Substitutions in a nanobody against a transcriptional repressor from Eubacteriales

The target is a transcriptional repressor from Eubacteriales, possibly a single domain of it: MDSGSGFREILRHAGLKYTKQRASILKVLTESEQPVSAEQIFLELQRNGTNANLSTVYRILESLAAKGIVLKTSIGSDTKALFEMNSSVHKHRMICINCRDMTSVEGCPLEEYEKMLKDRTGFDVTGHKLEIYGYCEKCKKQNK

The starting nanobody, numbered sequentially along its chain, was: EVQLVESGGGLVQAGGSLRLSCVASGIIISRRVMAWYRQPPGNERDWVATILRALKVYADSVKGRFTVSRDNAKNTLYLQMNSLEPEDTATYYCWDDRNQIWGQGTLVTVSS

The two are predicted to dock like this:
């Protein structure tokens, strides 16, 4: 009945002890609409009054990623790790090259193309990567 | 205003199946912890299943028989219950962890 009880069951089934720090990190990630860095998570925890240093945040993120609760990724040429909740939705993103704001693309635009490739070549497609870059509406107004 | 409305309960014989639905309004269920609980007659409310995006976890008593899922287009949470036993008789509740809101419940009765 208390807020955060659902995180307890998720953590327990992954073999992880429930802690306020872990639950707080999961809450930040769950509420985020795009992948975030360990630094961004740390700043949000500081704003919310959760006591954790950056190295602790990173260590927790790595353990959550190892258990499949969180996804660790990088976007573009930047090698800085970003984190997001693991999702069953096949995600493709439009990324503003100016402000780095991200918008999810509904569905998989390559599904029909991959079917065609299988039909023509016999290749058994098991995956792809797709990222779309440009200017968001806000940055388009500023940038000619 | 947040509302959760359960449906799909009823009387079923042991070994049967039911699918419960929880239609949510005022929230988007795809980005939050949602859960199913049940309250057997004369007993406390027990956790059944939790879903967070791709992650699904189940109570040991229902693992392998129950499946939690959702339809994001319909903003609806489901609980597929197979191989039902009399011990599954309970009022089943949908739970939104963020707002700490219960639905009204839907009664499931499993007869021998």
């Amino acid at each position: 009945m208390d807020s955060g009880s659902g995180f307890r069951e998720i953590l327990r089934h992954a073999g992880l002890k429930y802690t306020k720090q872990r639950a707080s990190i999961l809450k930040v990630l769950t509420e985020s609409e795009q992948p975030v860095s360990a630094e961004q998570i740390f700043l949000e925890l500081q704003r919310n009054g959760t006591n954790a240093n950056l190295s602790t945040v990173y260590r927790i993120l790595e353990s959550l990623a190892a258990k499949g609760i969180v996804l660790k990724t990088s976007i573009g040429s930047d090698t800085k790790a970003l984190f997001e909740m693991n999702s069953s939705v096949h995600k493709h993103r439009m990324i503003c090259i100016n402000c780095r704001d991200m918008t999810s693309v509904e569905g998989c635009p390559l599904e029909e193309y991959e079917k065609m490739l299988k039909d023509r070549t016999g290749f058994d497609v098991t995956g792809h990567k797709l990222e779309i870059y440009g200017y968001c509406e806000k940055c388009k107004k500023q940038n000619k | 205003e947040v509302q959760l409305v359960e449906s799909g309960g009823g009387l079923v014989q042991a070994g049967g199946s039911l699918r419960l639905s929880c239609v949510a309004s005022g929230i988007i269920i795809s980005r939050r912890v949602m859960a199913w609980y049940r309250q057997p007659p004369g007993n406390e409310r027990d956790w059944v299943a939790t879903i967070l995006r791709a992650l699904k976890v189940y109570a040991d008593s229902v693992k392998g028989r129950f499946t939690v899922s959702r339809d994001n287009a319909k903003n609806t949470l489901y609980l597929q219950m197979n191989s039902l036993e009399p011990e599954d008789t309970a009022t089943y509740y949908c739970w939104d962890d963020r707002n700490q809101i219960w639905g009204q419940g839907t009664l499931v009765t499993v007869s021998s």

All structures and binding effects described here, however believable, were computed rather than measured.

The first variant carried Tyr58Met in CDR2 and scored about level with the starting nanobody, which remained the template. The starting design had no reliable placement on the target, and Met58 found no lasting contact, so trading an aromatic ring for a flexible chain offered no evident benefit.

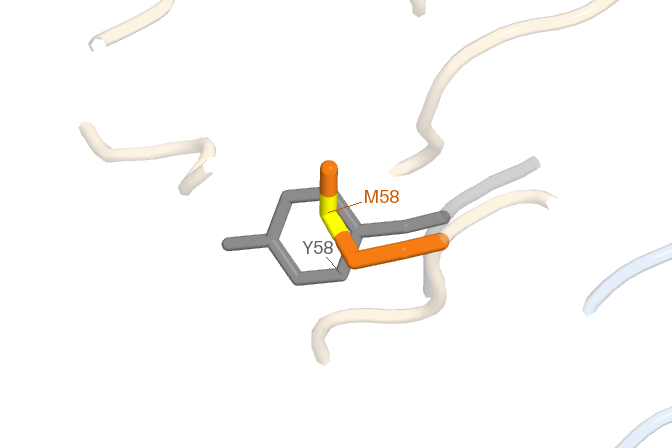
Tyr58Met, with no target residue near enough to draw; close-ups show old side chains in gray, new ones in orange and target residues in blue. Throughout, dashed lines are the polar contacts of just the one model drawn; only those that persist from model to model count as bonds in the text.

Leu52Glu and Val57Ser, made together in CDR2, were inferior by the score and were dropped. Both replaced hydrophobic side chains with polar ones, but neither design settled into a dependable pose, so contacts could not explain the decline.

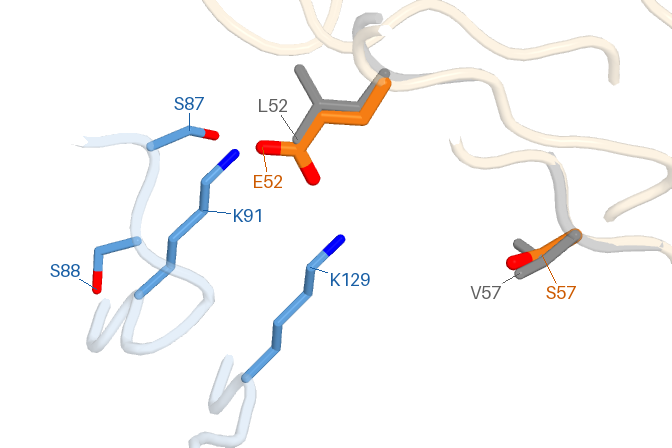
Leu52Glu and Val57Ser near target Ser87, Ser88, Lys91 and Lys129, with the old binder laid onto the new pose.

Tyr58Phe left predicted binding essentially unchanged, and the template was retained. Removing the hydroxyl while keeping the ring left the nanobody's position as uncertain as before.

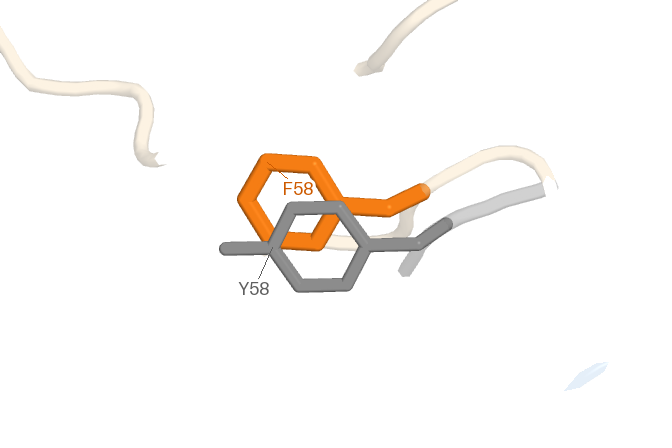
Tyr58Phe, with no target residue close enough to show.

Val33Leu, in CDR1, was predicted to improve binding and gave a new template. The nanobody now took up a defined position, with Leu33 against Gly6 and Phe7 in a helix near the target's N-terminus. Leucine reaches one carbon farther than valine, which probably let it cover the phenyl ring and the surface that glycine, having no side chain, leaves open.

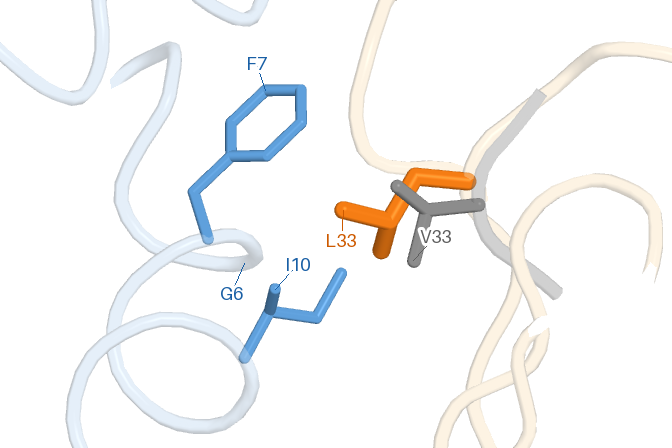
Val33Leu beside target Gly6, Phe7 and Ile10.

With Leu55Thr in CDR2, the variant was inferior to this template by the score and was set aside. Leu55 had rested on target Ile10, and with threonine the pose became uncertain again. A shorter, partly polar side chain was presumably a poor partner for the hydrocarbon surface of isoleucine.

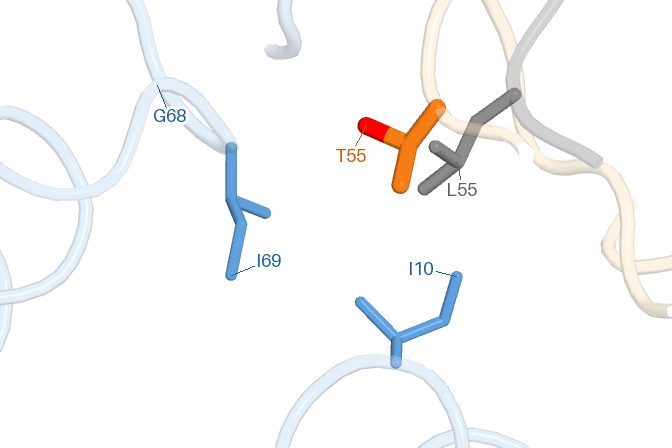
Leu55Thr with target Ile10, Gly68 and Ile69.

Leu52Phe was predicted to impair binding severely and was rejected. Leu52 had nestled among target Phe7, Ile10, Thr30 and Met85, whereas the variant could not be placed reliably. Since phenylalanine is also hydrophobic, the likely trouble was shape, with a broad, rigid ring crowding a site that accommodated leucine.

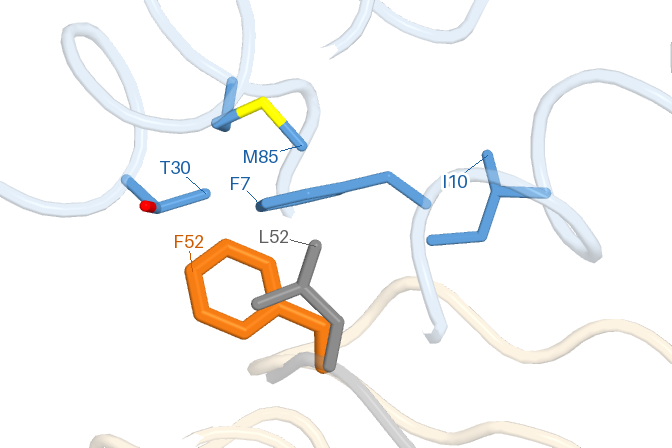
Leu52Phe among target Phe7, Ile10, Thr30 and Met85.

Arg53Met, also in CDR2, proved superior by the score and was carried forward. Arg53 had hydrogen-bonded to the backbone of target Thr30, but lay close to the similarly charged Lys91. Met53 instead lay against target Met85 and Ser87. The nanobody's Arg31 took over both the Thr30 bond and the proximity to Lys91, so relief of repulsion was at most a partial explanation. More plausibly, methionine added nonpolar packing while the hydrogen bond survived through another donor. Nearby, Leu55 shifted from target Ile10 to Ile69, and Leu52 lost touch with Thr30.

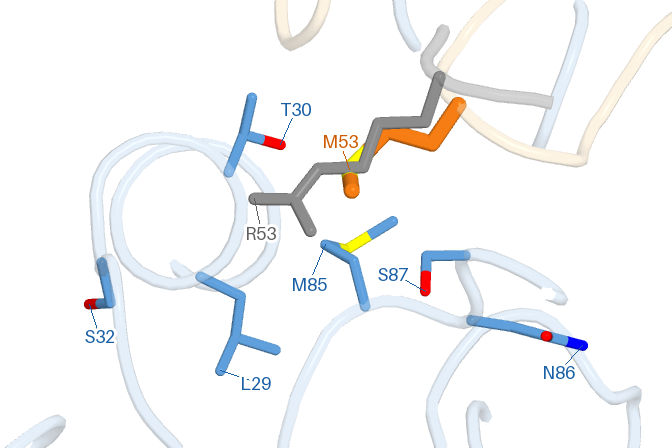
Arg53Met with target Leu29, Thr30, Ser32, Met85, Asn86 and Ser87.

Leu52Phe was then made on the updated template, where it was far inferior by the score and was again discarded. Leucine's contacts with target Phe7, Ile10 and Met85 gave way to an undefined pose. The same result in both backgrounds strengthened the inference that this site had little room for a ring.

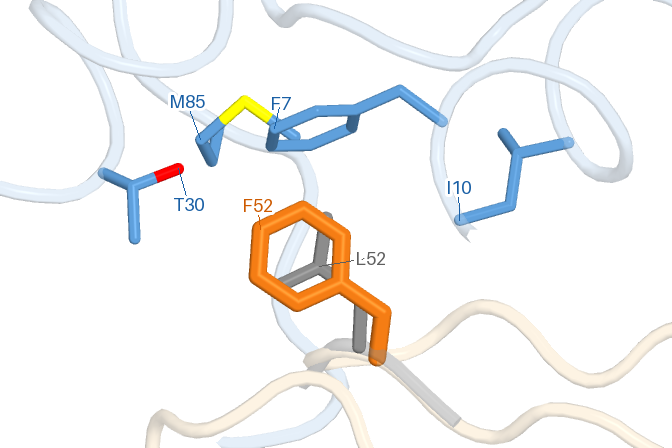
Leu52Phe in the Met53 background, with target Phe7, Ile10, Thr30 and Met85.

The next variant combined Leu33Lys with Ala54Thr in CDR2. A large loss of binding was predicted, and neither substitution was kept. Leu33 had covered target Gly6, Phe7 and Ile10, and Ala54 had fitted against the loop residues Ser87 and Ser88, but the variant had no trustworthy pose. Burying a lysine charge on a nonpolar patch was a plausible cause, although the threonine may have contributed.

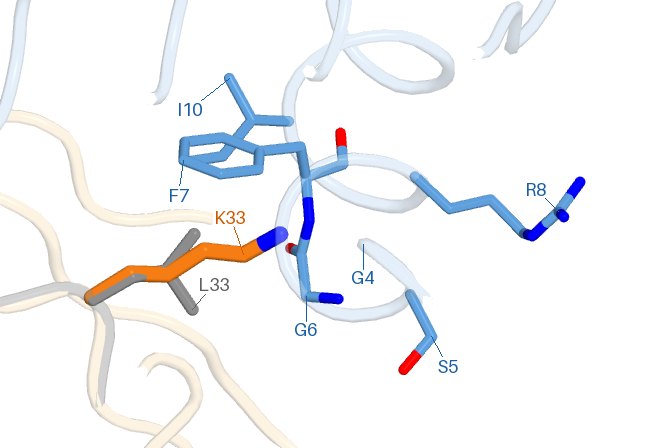
Leu33Lys near target Gly6, Phe7 and Ile10, with the variant laid onto the earlier design's pose.

Arg31Ser in CDR1, paired with Asp97Ser in CDR3, was also predicted to impair binding sharply, and the template stood. Arg31 had formed hydrogen bonds to the backbone of target Thr30 and Ser32, and Asp97 to that of Gly6. With the serines, no convincing pose remained. Arginine can donate to backbone carbonyls and aspartate can accept from backbone amides, while serine probably lacked the reach to stand in for one or both.

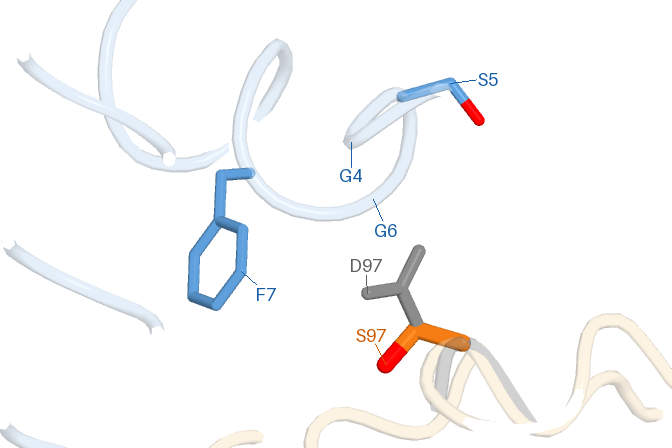
Asp97Ser near target Gly4, Ser5, Gly6 and Phe7, with the variant laid onto the earlier design's pose.

Ala54Thr together with Asp97Gln was inferior by the score and was not adopted. Thr54 kept alanine's contacts with target Ser87 and Ser88, while Gln97 traded the Gly6 backbone bond for one to Ser3 and leaned on Phe7. Leu52 and Leu55 regained target Thr30 and Ile10, respectively, but Arg31 lost its bond to Thr30. Since a pose survived with Thr54, suspicion for the earlier collapse fell more on Lys33. Here, the longer, neutral glutamine may have anchored the start of the target helix less well than aspartate.

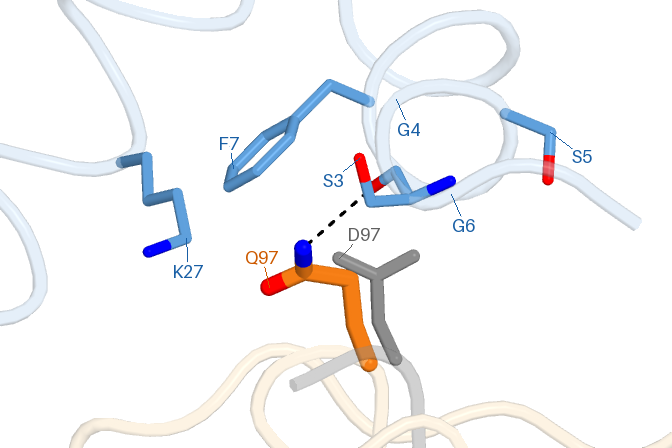
Asp97Gln with target Ser3, Gly4, Ser5, Gly6, Phe7 and Lys27.

Ser30Arg in CDR1 and Gln100Asp in CDR3 were jointly predicted to improve binding, and both entered the template. Ser30 had no regular partner, whereas Arg30 reached target Glu33 and formed a salt bridge. Gln100 had only grazed target Asp2 and Ser3, while Asp100 lay against Met1. In addition, Arg31 met target Glu33, Leu55 touched Ile10, and the backbone of Asp97 hydrogen-bonded to Ser3. The new charge pair was an appealing explanation, but the credit could not be divided between the substitutions.

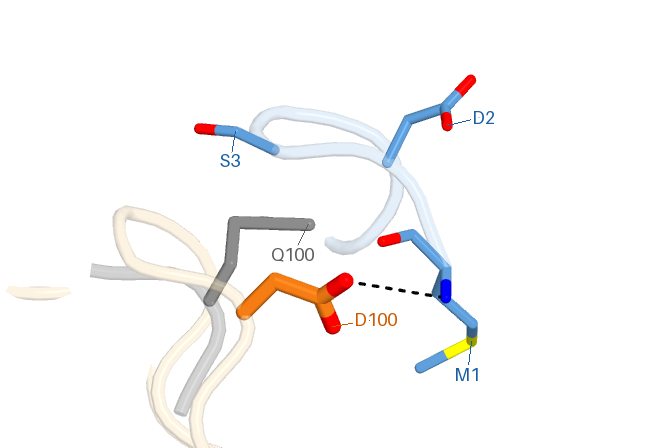
Gln100Asp beside target Met1, Asp2 and Ser3.

Lengthening two side chains, with Val57Ile and Asp100Glu, gave a variant inferior by the score, so the template was kept. Ile57 touched the same target residues as valine, namely Glu9, Ile10 and His13. Glu100, however, moved from Met1 to Ser3. Although Leu33 gained target Ile10, framework Tyr37 lost Met1, Leu55 lost Ile69 and Trp95 lost Gly6. Either added carbon may have nudged the partners out of a close fit.

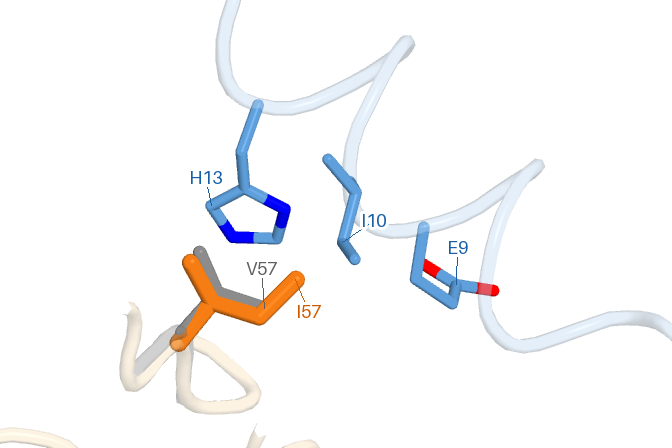
Val57Ile against target Glu9, Ile10 and His13.

Arg32His in CDR1 with Leu52Val was superior by the score and became the template. Position 32 had no persistent target contact before or after. Leu52 had touched target Phe7, Thr30 and Met85, while Val52 sat on Ile10 and Met85. Arg31 gained packing against target Thr30, and Arg98 in CDR3 gave up a salt bridge to Glu31. A compact side chain at 52 agreed with the apparent crowding by phenylalanine, though an indirect effect of His32 could not be excluded.

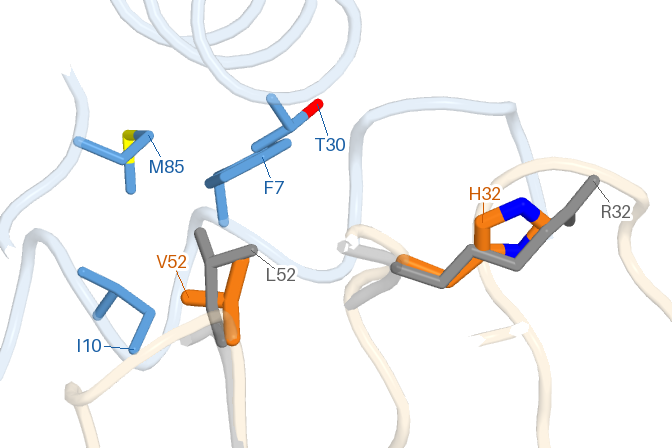
Leu52Val, made with Arg32His, near target Phe7, Ile10, Thr30 and Met85.

Ile28Gly in CDR1 and Lys56Ile in CDR2 made no appreciable difference to predicted binding and were not carried forward. Neither position engaged the target consistently in either design, which probably explained why such different side chains were tolerated.

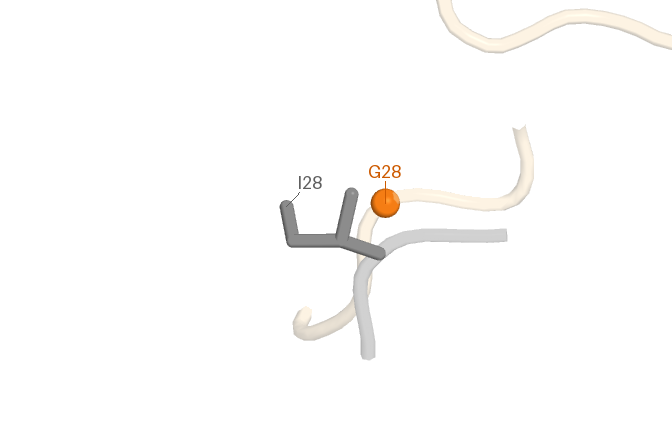
Ile28Gly, with no target residue within drawing range.

For Trp95Val with Asp97Tyr, both in CDR3, the prediction was greatly impaired binding, and the pair was rejected. Trp95 had spanned target Met1 and Gly6, but valine reached only Met1. Asp97 had hydrogen-bonded to the backbone of Gly4, Ser5 and Gly6, whereas tyrosine merely rested on Met1 and Gly6. Arg31 lost its packing on target Thr30 and Leu55 left Ile10. Restoring the Arg98 salt bridge to Glu31 and bringing Val52 onto Thr30 did not compensate. A carboxylate suits the free amides at the start of a helix, so its removal was probably costly, as the smaller surface at 95 may also have been.

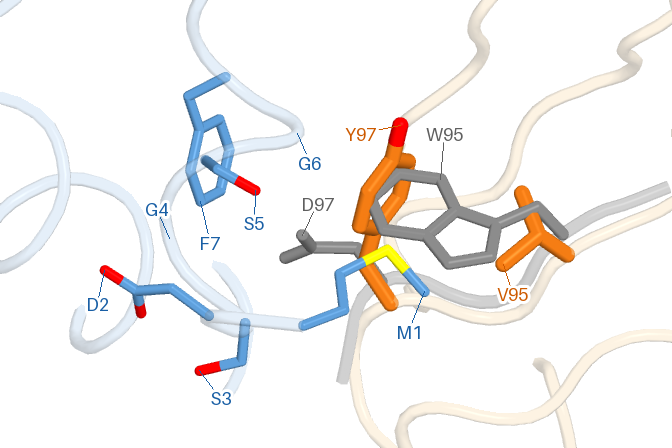
Trp95Val and Asp97Tyr along the target stretch from Met1 to Phe7.

Arg30Lys combined with Leu33Gly was far inferior by the score, leaving the template in place. Lys30 kept the positive charge but not the salt bridge to target Glu33, and only brushed Glu106. Gly33 lost leucine's contacts with Gly6 and Phe7. Arg31 also lost a backbone bond to target Leu29 and its packing on Thr30, and Val52 parted from Met85. Emptying position 33 may have loosened the surrounding interface, so lysine's own effect remained unclear.

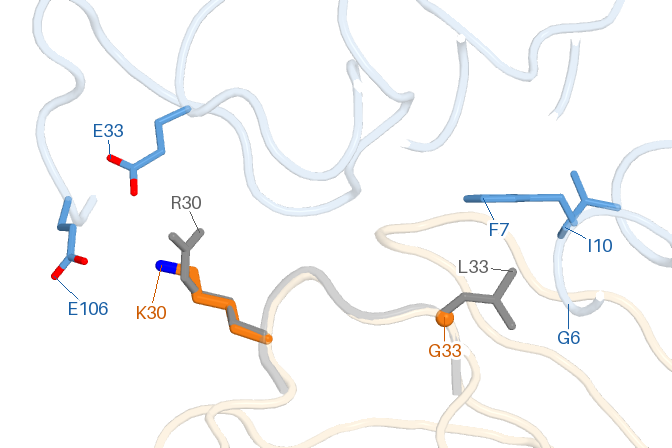
Leu33Gly and Arg30Lys with target Gly6, Phe7, Ile10, Glu33 and Glu106.

On its own, Arg30Asp was predicted to impair binding and was not retained. The salt bridge to target Glu33 disappeared, and aspartate found no stable partner. This single substitution supported a useful role for Arg30, although the decline could reflect repulsion between the acids as well as the missing bridge.

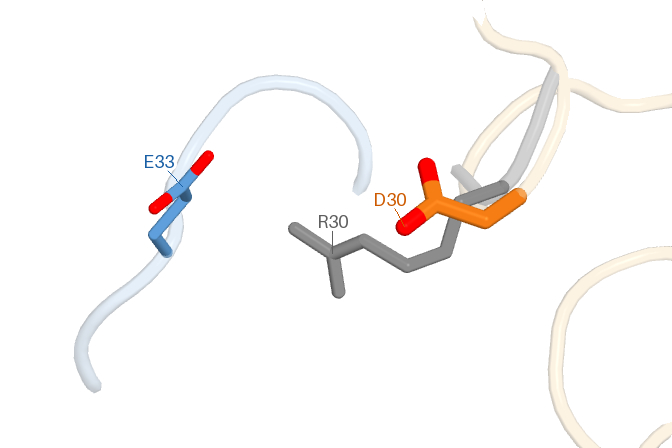
Arg30Asp near target Glu33.

The best design overall carried Ser30Arg, Arg32His, Val33Leu, Leu52Val, Arg53Met and Gln100Asp. It was far superior to the starting nanobody by the score, and its interface was predicted with confidence.

Its sequence was: EVQLVESGGGLVQAGGSLRLSCVASGIIIRRHLMAWYRQPPGNERDWVATIVMALKVYADSVKGRFTVSRDNAKNTLYLQMNSLEPEDTATYYCWDDRNDIWGQGTLVTVSS

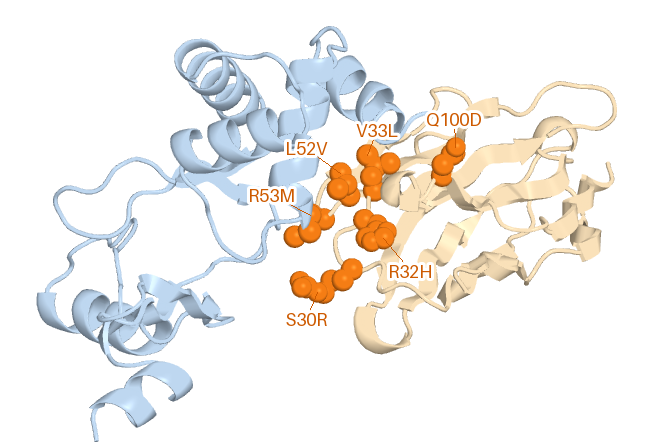
The whole final complex, with the target in pale blue, the nanobody in pale orange and side chains that differ from the start as orange spheres.

Taken together, the predictions favored a closely fitted hydrophobic center. That meant leucine at nanobody position 33 over target Gly6 and Phe7, a compact aliphatic residue at 52 against Ile10 and Met85, methionine at 53 on Met85 and Ser87, and leucine at 55 on Ile10 and Ile69. The small Ala54 fitted the Ser87 and Ser88 loop, while Val57 and framework Trp47 lay along the helix at Glu9 and His13.

Around that center, the predictions favored Arg30 opposite target Glu33, Arg31 bonding to the backbone of Leu29, Thr30 and Ser32, and Asp97 bonding to the backbone from Gly4 to Gly6. Trp95, Asp100 and framework Tyr37 and Trp102 gathered around target Met1. They argued against a ring at 52, threonine at 55 and an acid at 30. With less certainty, because the substitutions came in pairs, they also disfavored lysine or glycine at 33, shortening Arg31 or Trp95, replacing Asp97, and lengthening the side chains at 57 or 100.